What makes an antibody grip a LuxR-family regulator? Working through one binder, mutation by mutation

The target is a regulatory protein of the LuxR family from Paenibacillus, and the sequence here may be only one domain of it. Proteins of this family typically control genes by binding DNA through a helix-turn-helix domain.

Target sequence: MSLDLQIIRINLYPVFKELKAKYGLTKRETQVIEALTIYGENNHNLGSRLKVSENTIKNHMSRILVKTKLSSARELQALILRSLMSFE

The site is mostly helical. One stretch runs from V15 to Y23, a second from S62 to T68, and a third from E75 to S86, with short loops around G24 and K69 to S71, and F87 at the edge. It mixes greasy residues (L19, V66, L79) with many charged ones: K22, R63, K67, K69 and R82 are positive, E18 and E75 negative. A binder therefore has to fill the greasy patches and also answer the charges.

The binder is an antibody Fv, a heavy-chain and a light-chain variable domain. Residues are numbered straight along each chain, not by an antibody scheme.

Starting heavy and light chains: VH: QVQLQQPGAELVRPGASVKLSCKASGYTSRFEDYNWFKQRPDQGLEWIGRIKSLTGEAHYNQKFKDKAILTVDRSSSTAYMQLSSLTSEDSAVYYCTREGRTDNSVNALAYWGQGTSVTVSS VL: DVVMTQTPLSLPVSLGDQASISCRSSQTFSDEFGLNYLHWYLQKPGQSPKLLIYKVSKRASGVPDRFSGSGSGTDFTLKISRVEAEDLGVYFCSQFVNPLETFGGGTKLEIK

The predicted pose of the binder on its target:
Amino acid sequence: MSLDLQIIRINLYPVFKELKAKYGLTKRETQVIEALTIYGENNHNLGSRLKVSENTIKNHMSRILVKTKLSSARELQALILRSLMSFE
Amino acid sequence: QVQLQQPGAELVRPGASVKLSCKASGYTSRFEDYNWFKQRPDQGLEWIGRIKSLTGEAHYNQKFKDKAILTVDRSSSTAYMQLSSLTSEDSAVYYCTREGRTDNSVNALAYWGQGTSVTVSS
Amino acid sequence: DVVMTQTPLSLPVSLGDQASISCRSSQTFSDEFGLNYLHWYLQKPGQSPKLLIYKVSKRASGVPDRFSGSGSGTDFTLKISRVEAEDLGVYFCSQFVNPLETFGGGTKLEIK
Repeated sequence: MSLDLQIIRINLYPVFKELKAKYGLTKRETQVIEALTIYGENNHNLGSRLKVSENTIKNHMSRILVKTKLSSARELQALILRSLMSFE
Repeated sequence: QVQLQQPGAELVRPGASVKLSCKASGYTSRFEDYNWFKQRPDQGLEWIGRIKSLTGEAHYNQKFKDKAILTVDRSSSTAYMQLSSLTSEDSAVYYCTREGRTDNSVNALAYWGQGTSVTVSS
Repeated sequence: DVVMTQTPLSLPVSLGDQASISCRSSQTFSDEFGLNYLHWYLQKPGQSPKLLIYKVSKRASGVPDRFSGSGSGTDFTLKISRVEAEDLGVYFCSQFVNPLETFGGGTKLEIK
């Protein structure tokens, strides 16, 4: 069995549920984090995907960063990656 | 329901280093952030820095960048702050803190240790 | 750099008086949607600070309703409608401006 096949299937729901609960994220803020994690898109493309304006994504991201006390989307992505690595 | 336990006092010599501990008990999360504050008499509260338990990544007040090193041991739920090259200016009470619960006091520092009084004397 | 300025530095009162404490931030936070992460703490002598008010106006658990917070932009106020002996101590405002945690210099509430 190749190693690549074993790393494809990661259940992300528990991580996002834990983050939502810990940081008091709204449903919409959680959706932004989920889409950022899965697709890694800029705010314009995230807005298209979530059917909202780019400014709406910027506002959600700003609120998320204040709630999590992170300085950037990159730090947020690193936090999520580290949480997945420690799940097992 | 979070309690933060800090030793009451540390007596140290000038030029030495000290490592202060902050042990968490009660409800804990791997996403815990620890903040550290310095309080000298009549000086108020100065933010030293914050460390994220899960990543070990720290942000520092520029004033303390060369004075303090923050670490965390997740297996023991203990945060540490090492202070180096101690002088009389470092004599103070040092607090560790954590943020409040998600639905009531997120972002606010709802949990405070009792503080460690560091005395630097010859 | 963010500076939080509290006035007055000392506030002598008689028990039962109303007290009002001001906090001013040197900058409006970048929260263009109106959220303010401004908090108030009380530190009694020999104790660590305790959270009183979070996000401008929300009382922490167990805080009596005689405490109220208000304000917006750069100007914030903590009011105590009837001061009791247990309310004496030093009051701090704080604001989070990523990544900084900034506290005001404190206001000592004391008996005349």

Heavy-chain F31 sits among target E18, L19, K22, Y23, L79 and S83. Heavy-chain R30 pairs with E18, and heavy-chain E32 with K22. On the other side, light-chain F96 lies on V66 and K69. Both the structures and the binding outcomes below are computer estimates, and nobody has measured them in the lab.

The first design carries heavy-chain F31Y and L109Y. F31, in CDR-H1, packs against E18, L19, K22, Y23, L79 and S83, and its backbone H-bonds to Y23. L109, in CDR-H3, only grazes K69. The binder bearing F31Y and L109Y is predicted to engage the target less tightly than the working design does, so neither mutation is kept. There is no reliable model of the new contacts. One possible reason is that a tyrosine hydroxyl is unwelcome where F31 is so closely surrounded, but the pair can't be separated.

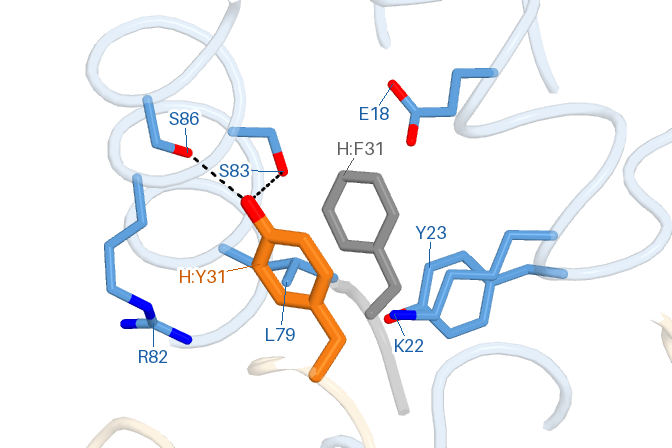
Heavy-chain F31Y, with the old side chain in gray, the new one in orange and target residues E18, K22, Y23, L79, R82, S83 and S86 in blue. In every panel, a dashed line is a polar contact in that particular model; the description keeps to bonds found in a majority of the models.

Next come heavy-chain N107G and light-chain F33L. The N107 side chain, in CDR-H3, H-bonds to the backbone of V66, while its own backbone H-bonds to K69 and the residue packs there too. F33, in CDR-L1, rests on N59 and R63. If the working design is edited by N107G and F33L, it is predicted to bind the target less strongly, and it stays as it was. The new contacts can't be modelled reliably. Glycine has no side chain to replace the asparagine's H-bond, which may be part of the loss.

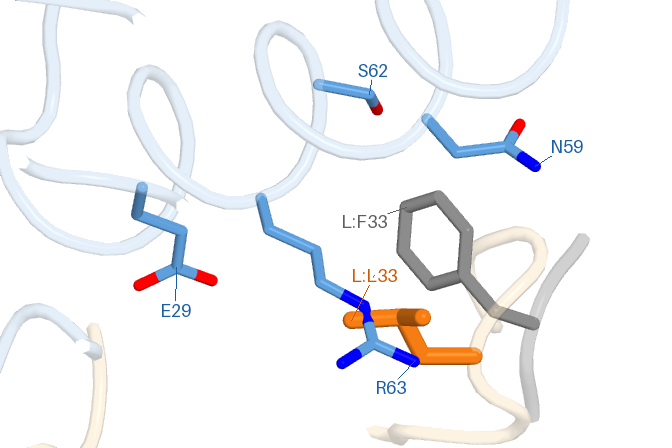
Light-chain F33L laid onto the earlier design's pose, near target residues E29, N59, S62 and R63.

Now two light-chain CDR-L3 mutations, F96Y and N98V. F96 packs on V66 and K69; N98 H-bonds to the backbone of L70 and packs on S71. Binding-wise, the F96Y and N98V variant is predicted to be impaired, and both mutations are dropped. Again no dependable pose is available. Valine cannot make the side-chain H-bond that asparagine offers L70, a plausible cost, though F96Y may contribute as well.

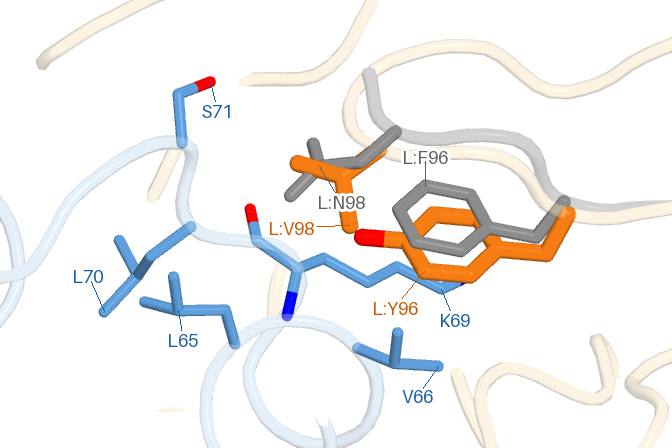
Light-chain N98V and F96Y laid onto the earlier design's pose, near target residues L65, V66, K69, L70 and S71.

F96Y returns, this time with heavy-chain K52L. K52, in CDR-H2, H-bonds to the backbone of T68 and packs on L70, and F96 still covers V66 and K69. Carrying K52L and F96Y, the binder is predicted to bind worse than the working design, which carries on unchanged. The model doesn't settle where the new side chains go. Leucine could still pack on a greasy neighbor but can't H-bond, so the lost polar contact with T68 is a reasonable suspect.

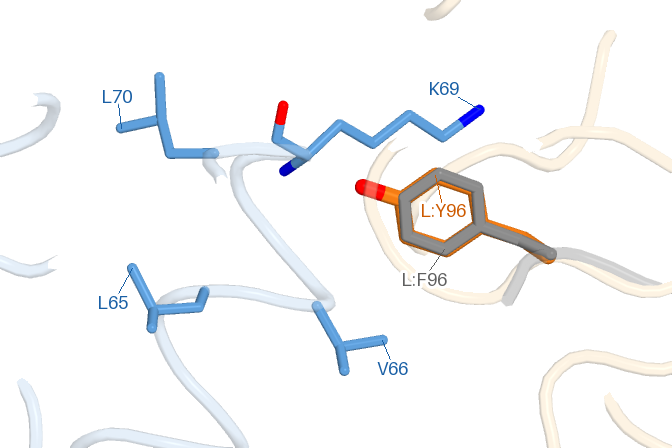
Light-chain F96Y laid onto the earlier design's pose, near target residues L65, V66, K69 and L70.

Heavy-chain F31T and N107W swap a large side chain for a small one and a small one for a large one. F31 has the broad packing described above, and N107 its H-bonds to V66 and K69. The binder bearing F31T and N107W is expected to engage the target less tightly than the working design does, and both are discarded. The new contacts stay unresolved. Threonine is too small to fill the space of a phenylalanine, which may explain some of it; the tryptophan's share is unknown.

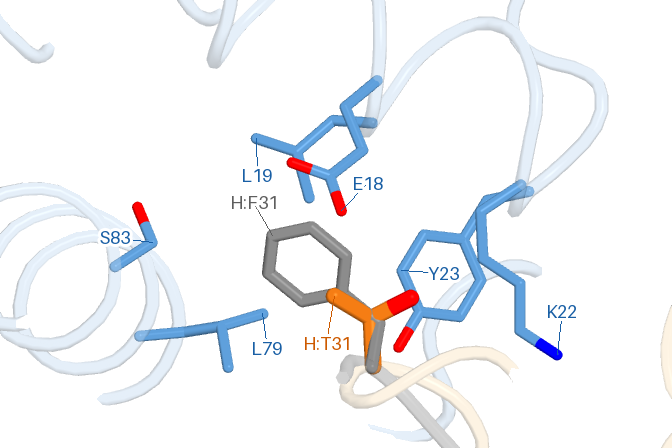
Heavy-chain F31T laid onto the earlier design's pose, near target residues E18, L19, K22, Y23, L79 and S83.

Then heavy-chain F31R and D33F, both in CDR-H1. F31 is the same central packing residue, while D33 sits close to T68 and K69 without much real contact. If the working design is edited by F31R and D33F, the prediction is that it will bind the target less strongly, so it is left alone. No trustworthy pose shows the new contacts. An arginine at 31 would put positive charge near K22, and that may hurt.

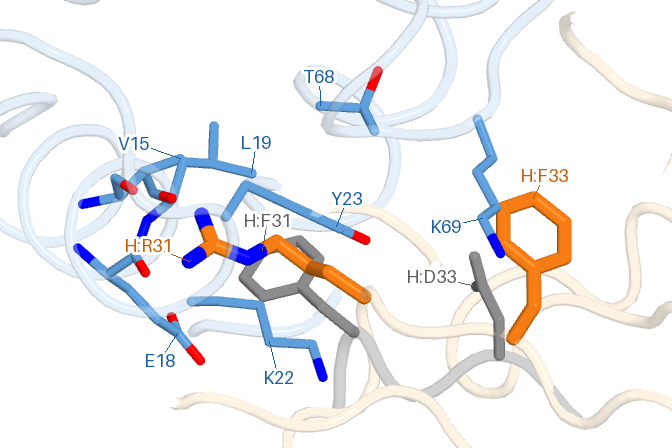
Heavy-chain F31R and D33F laid onto the earlier design's pose, near target residues V15, E18, L19, K22, Y23, T68 and K69.

Another pair on the heavy chain is D33E and R101E. D33 still has only marginal contact with T68 and K69, and R101, in CDR-H3, has no steady contact with the target. Binding-wise, the D33E and R101E variant is predicted to be much improved, and both mutations join the working design. E33 now forms a salt bridge with K69, H-bonds to Y23 and packs on both. E101 just brushes A21. The extra length of glutamate probably lets the same negative charge reach K69, but how much R101E adds is not known.

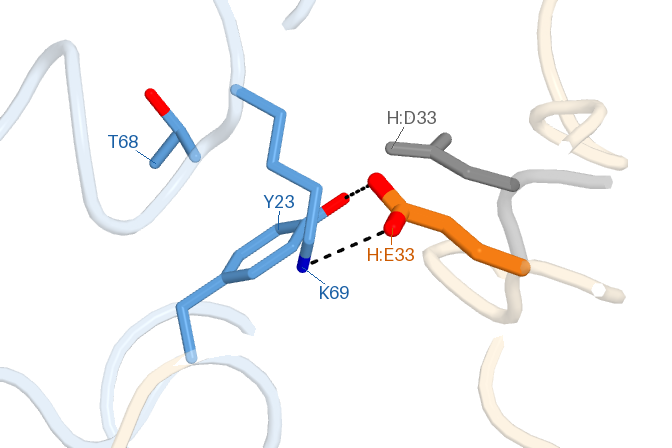
Heavy-chain D33E, near target residues Y23, T68 and K69.

On that new base, heavy-chain D103G is combined with light-chain S30N. D103, in CDR-H3, comes near G24 and L25 without settling on them, and S30, in CDR-L1, has no steady target contact. Carrying D103G and S30N, the binder is predicted to bind far worse than the working design, so both are left out. G103 only skims A21 and G24, and N30 still touches nothing steadily. Elsewhere, heavy-chain E33 loses its packing on K69 and E32 its packing on K22. These changes don't really account for so large a drop.

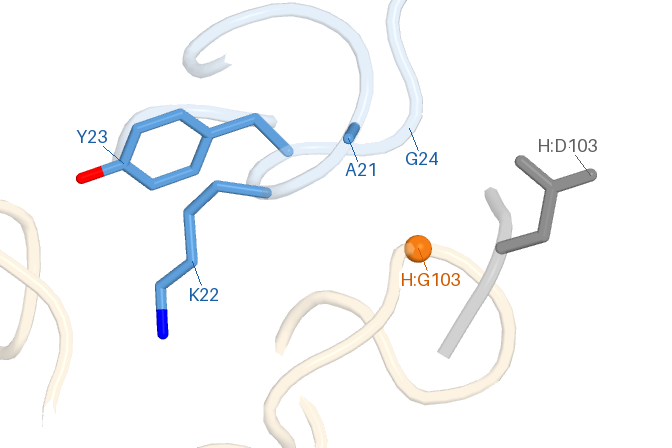
Heavy-chain D103G, with the old binder laid onto the new pose, near target residues A21, K22, Y23 and G24.

Light-chain S30N is now joined by light-chain F33L. S30 has no steady contact, and F33 in the current model packs on R63, V66 and K67. The binder bearing S30N and F33L is predicted to engage the target more tightly than the working design does, and both are carried forward. L33 packs on S62 and R63, and its backbone H-bonds to R63. N30 comes near V66, and light-chain L35 gains packing on R63 and V66. The smaller leucine may let this loop settle closer, though the two mutations can't be told apart.

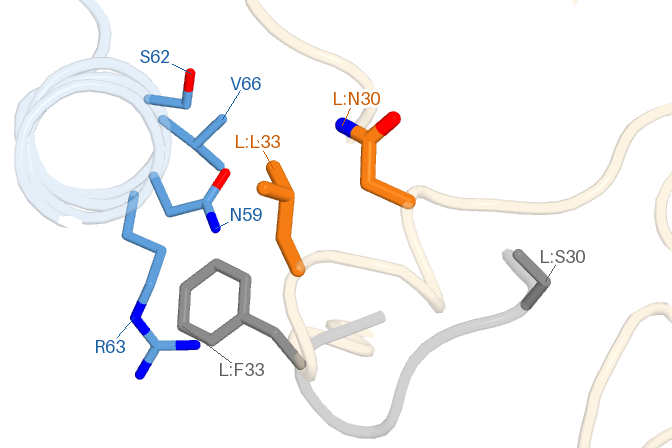
Light-chain F33L and S30N, with the old binder laid onto the new pose, near target residues N59, S62, R63 and V66.

Heavy-chain V106I comes with light-chain F96Y. V106, in CDR-H3, packs on K67 and K69; F96 packs on V66 and K69. If the working design is edited by V106I and F96Y, it is predicted to bind the target less strongly, and neither is kept. I106 has no steady contact left, while Y96 keeps the packing of F96. Heavy-chain E33 also stops packing on Y23 and K69. The bulkier isoleucine may not fit where valine did, but the pairing leaves that open.

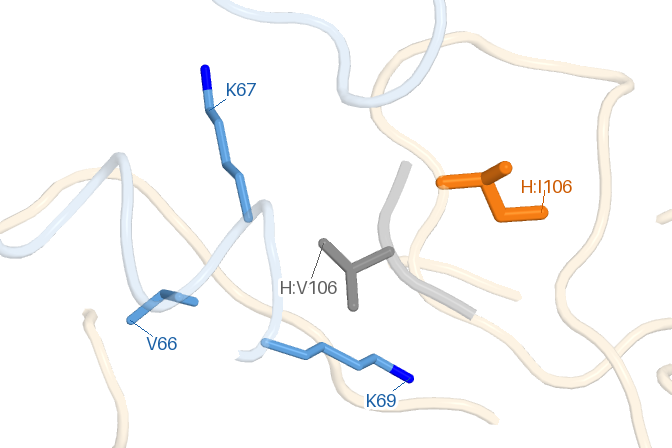
Heavy-chain V106I, near target residues V66, K67 and K69.

Light-chain F96Y on its own is a cleaner test. F96 packs on V66 and K69. Binding-wise, the F96Y variant is predicted to be impaired, so phenylalanine stays. Y96 keeps both packing contacts and even adds an H-bond to the backbone of V66, so the contact list doesn't explain the loss. A likely guess is that burying the extra polar group costs more than the H-bond repays.

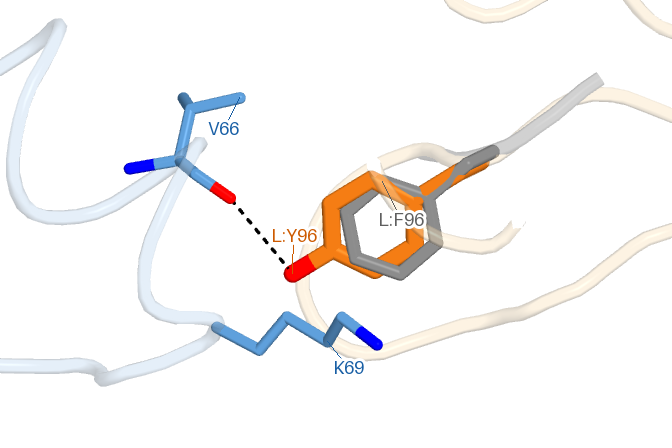
Light-chain F96Y, near target residues V66 and K69.

Light-chain L33D is also a single mutation. L33 packs on S62 and R63, with a backbone H-bond to R63. Carrying L33D, the binder is predicted to bind worse than the working design, which keeps its leucine. D33 does form a salt bridge with R63 and packs on it, but the contact with S62 goes, and light-chain L35 no longer packs on V66. The new charge pair probably doesn't make up for the lost packing.

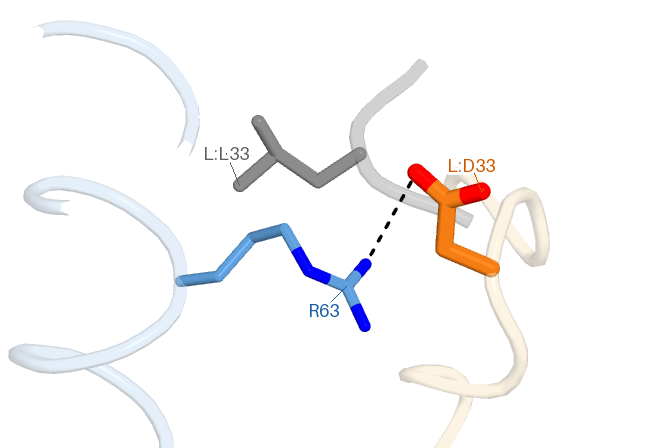
Light-chain L33D, with the old binder laid onto the new pose, near target residue R63.

Heavy-chain V106F and N107D change two neighbors in CDR-H3. V106 packs on K67 and K69, and N107 now has only a glancing contact with K69. The binder bearing V106F and N107D is predicted to engage the target far less tightly than the working design does, and both are rejected. The new contacts can't be placed with confidence. An aspartate near K69 looks sensible on charge alone, so the bulk of phenylalanine at 106 may be the trouble, but that is untested.

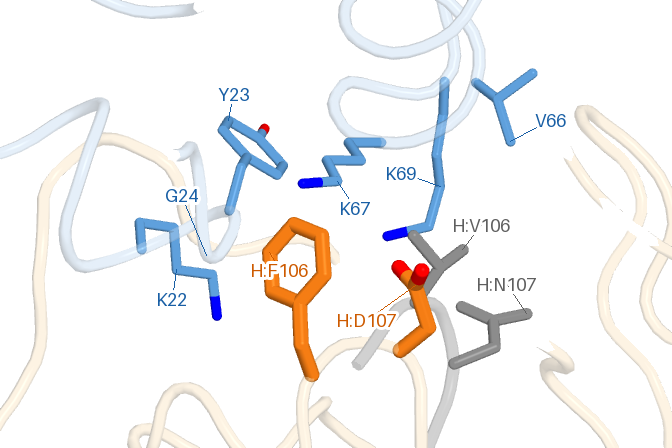
Heavy-chain V106F and N107D laid onto the earlier design's pose, near target residues K22, Y23, G24, V66, K67 and K69.

Heavy-chain R50H is paired with light-chain F96I. R50, in CDR-H2, packs on K69 despite the like charges, and F96 covers V66 and K69. If the working design is edited by R50H and F96I, it is predicted to bind the target far less strongly, and it stays as it is. H50 hardly reaches K69, and I96 has no steady contact at all. Isoleucine lacks the flat aromatic ring of phenylalanine, which may be why that patch is lost, though R50H may share the blame.

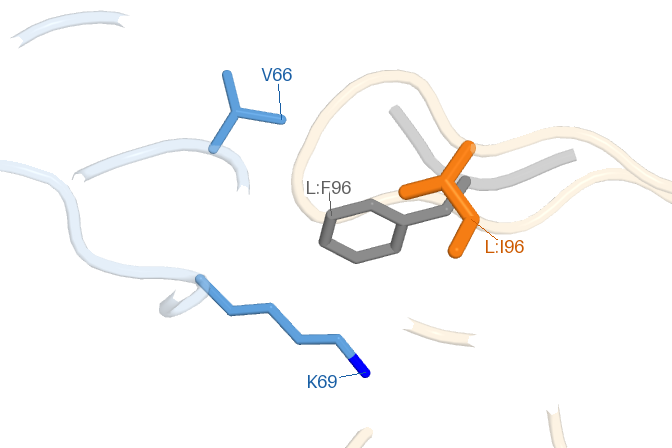
Light-chain F96I, near target residues V66 and K69.

Light-chain K58N sits in CDR-L2, where K58 has no steady target contact. Binding-wise, the K58N variant is predicted to be impaired, and the lysine stays. N58 touches nothing steadily either. At a distance, heavy-chain E32 loses its salt bridge with K22 and R30 its backbone H-bond to E18, while light-chain E101 gains a salt bridge with K69. Nothing local explains the result.

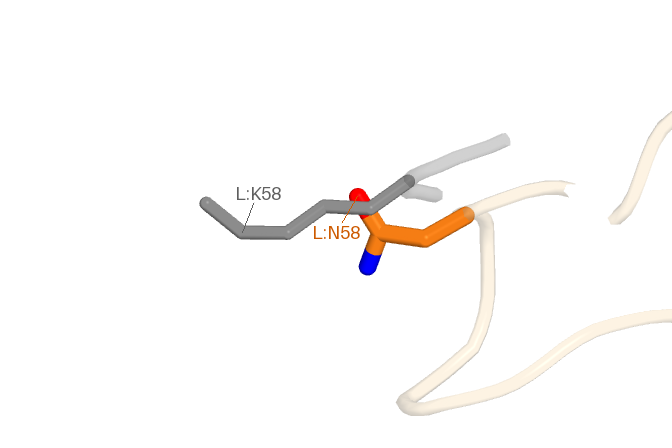
Light-chain K58N, with no target residue close enough to be drawn.

Heavy-chain E57L is in CDR-H2. E57 has no steady contact in the current model, though in the starting design it sat close to E75, a like charge. Carrying E57L, the binder is predicted to bind better than the working design, and the mutation is kept. L57 packs on E75, and heavy-chain H59 now H-bonds to S71 and E75. Contacts from S29 and R30 to E18 are lost in exchange. Removing a negative charge next to E75 is the likely benefit.

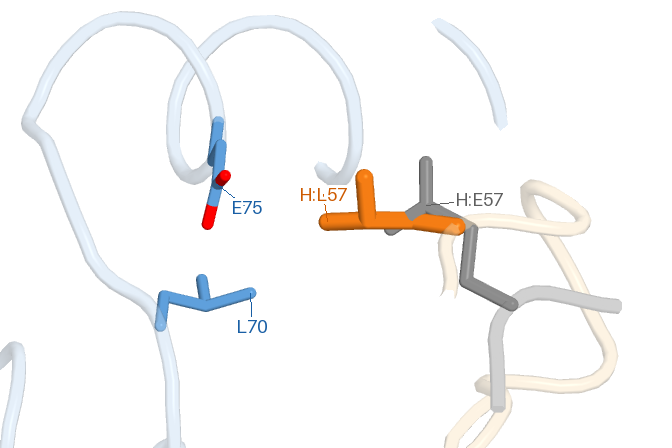
Heavy-chain E57L, near target residues L70 and E75.

Heavy-chain D103G comes back, now with V106S. D103 shares a backbone-to-backbone H-bond with K22 and packs on G24, while V106 in this model packs on K22 and Y23. The binder bearing D103G and V106S is predicted to engage the target more tightly than the working design does, and both are carried forward. G103 makes backbone-to-backbone H-bonds with A21 and K22. S106 packs on K22 and its side chain H-bonds to the K22 backbone. The small, polar serine seems to suit this spot, but the pair shares the credit.

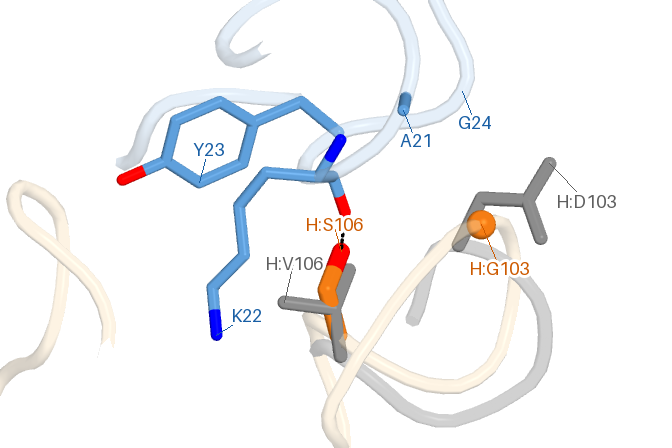
Heavy-chain D103G and V106S, near target residues A21, K22, Y23 and G24.

Heavy-chain G100M is in CDR-H3, where the backbone of G100 H-bonds to K22. If the working design is edited by G100M, it is predicted to bind the target less strongly, and glycine stays. M100 barely meets K22. Heavy-chain E99 gains a salt bridge with K69, but F31 loses its backbone H-bond to Y23 and L54 its packing on L79. The longer side chain may disturb a tight stretch of loop.

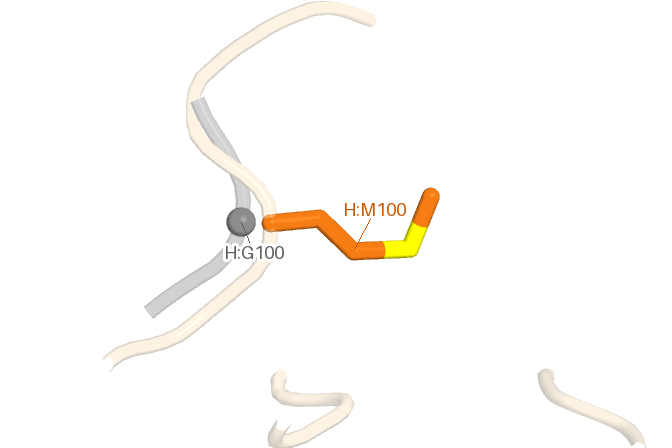
Heavy-chain G100M, with no target residue close enough to be drawn.

The best design overall is therefore the one holding heavy-chain D33E, E57L, R101E, D103G and V106S with light-chain S30N and F33L. It is predicted to bind far better than the starting design.

Final heavy and light chains: VH: QVQLQQPGAELVRPGASVKLSCKASGYTSRFEEYNWFKQRPDQGLEWIGRIKSLTGLAHYNQKFKDKAILTVDRSSSTAYMQLSSLTSEDSAVYYCTREGETGNSSNALAYWGQGTSVTVSS VL: DVVMTQTPLSLPVSLGDQASISCRSSQTFNDELGLNYLHWYLQKPGQSPKLLIYKVSKRASGVPDRFSGSGSGTDFTLKISRVEAEDLGVYFCSQFVNPLETFGGGTKLEIK

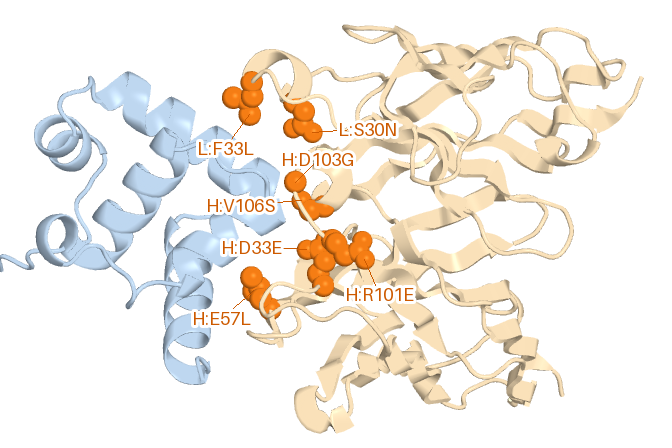
The whole final complex, with the target in pale blue, the binder in pale orange, and the side chains that differ from the start as orange spheres.

So what does this target want, as far as the predictions go? At heavy-chain 31, they favor keeping phenylalanine among E18, L19, Y23 and L79: tyrosine, threonine and arginine all sit in weaker designs, though always with a partner mutation. At light-chain 96 they favor phenylalanine over V66 and K69. Tyrosine is predicted to be worse even alone, and isoleucine appears in a much weaker pair.

The lysines call for acids that can reach them. In the final model, heavy-chain E33 and light-chain E101 pair with K69, and heavy-chain E99 pairs with K22. The negative E18 is matched by heavy-chain R30. Near E75, leucine at heavy-chain 57 is favored over glutamate, with H59 H-bonding alongside.

Charge matching isn't enough by itself, though. At light-chain 33, leucine is favored over aspartate despite the salt bridge to R63. Leucine in place of the original phenylalanine appears in one weaker pair and one stronger pair, so its own effect is unsettled.

Around A21 and K22, the CDR-H3 loop seems to want small residues and backbone H-bonds. Glycine at heavy-chain 100 is favored over methionine. Serine at 106 belongs to a stronger pair, whereas isoleucine and phenylalanine belong to weaker ones. Glycine at 103 depends on its company, since it appears in one much weaker design and one stronger one. Heavy-chain N107 is best left alone for now, as glycine, tryptophan and aspartate all come in weaker pairs.

The things to avoid are polar additions at light-chain 96, bulk in the tight part of CDR-H3, and negative charge beside E75. Don't assume that a residue without contacts is free to change, either: light-chain K58N is predicted to weaken binding without touching the target.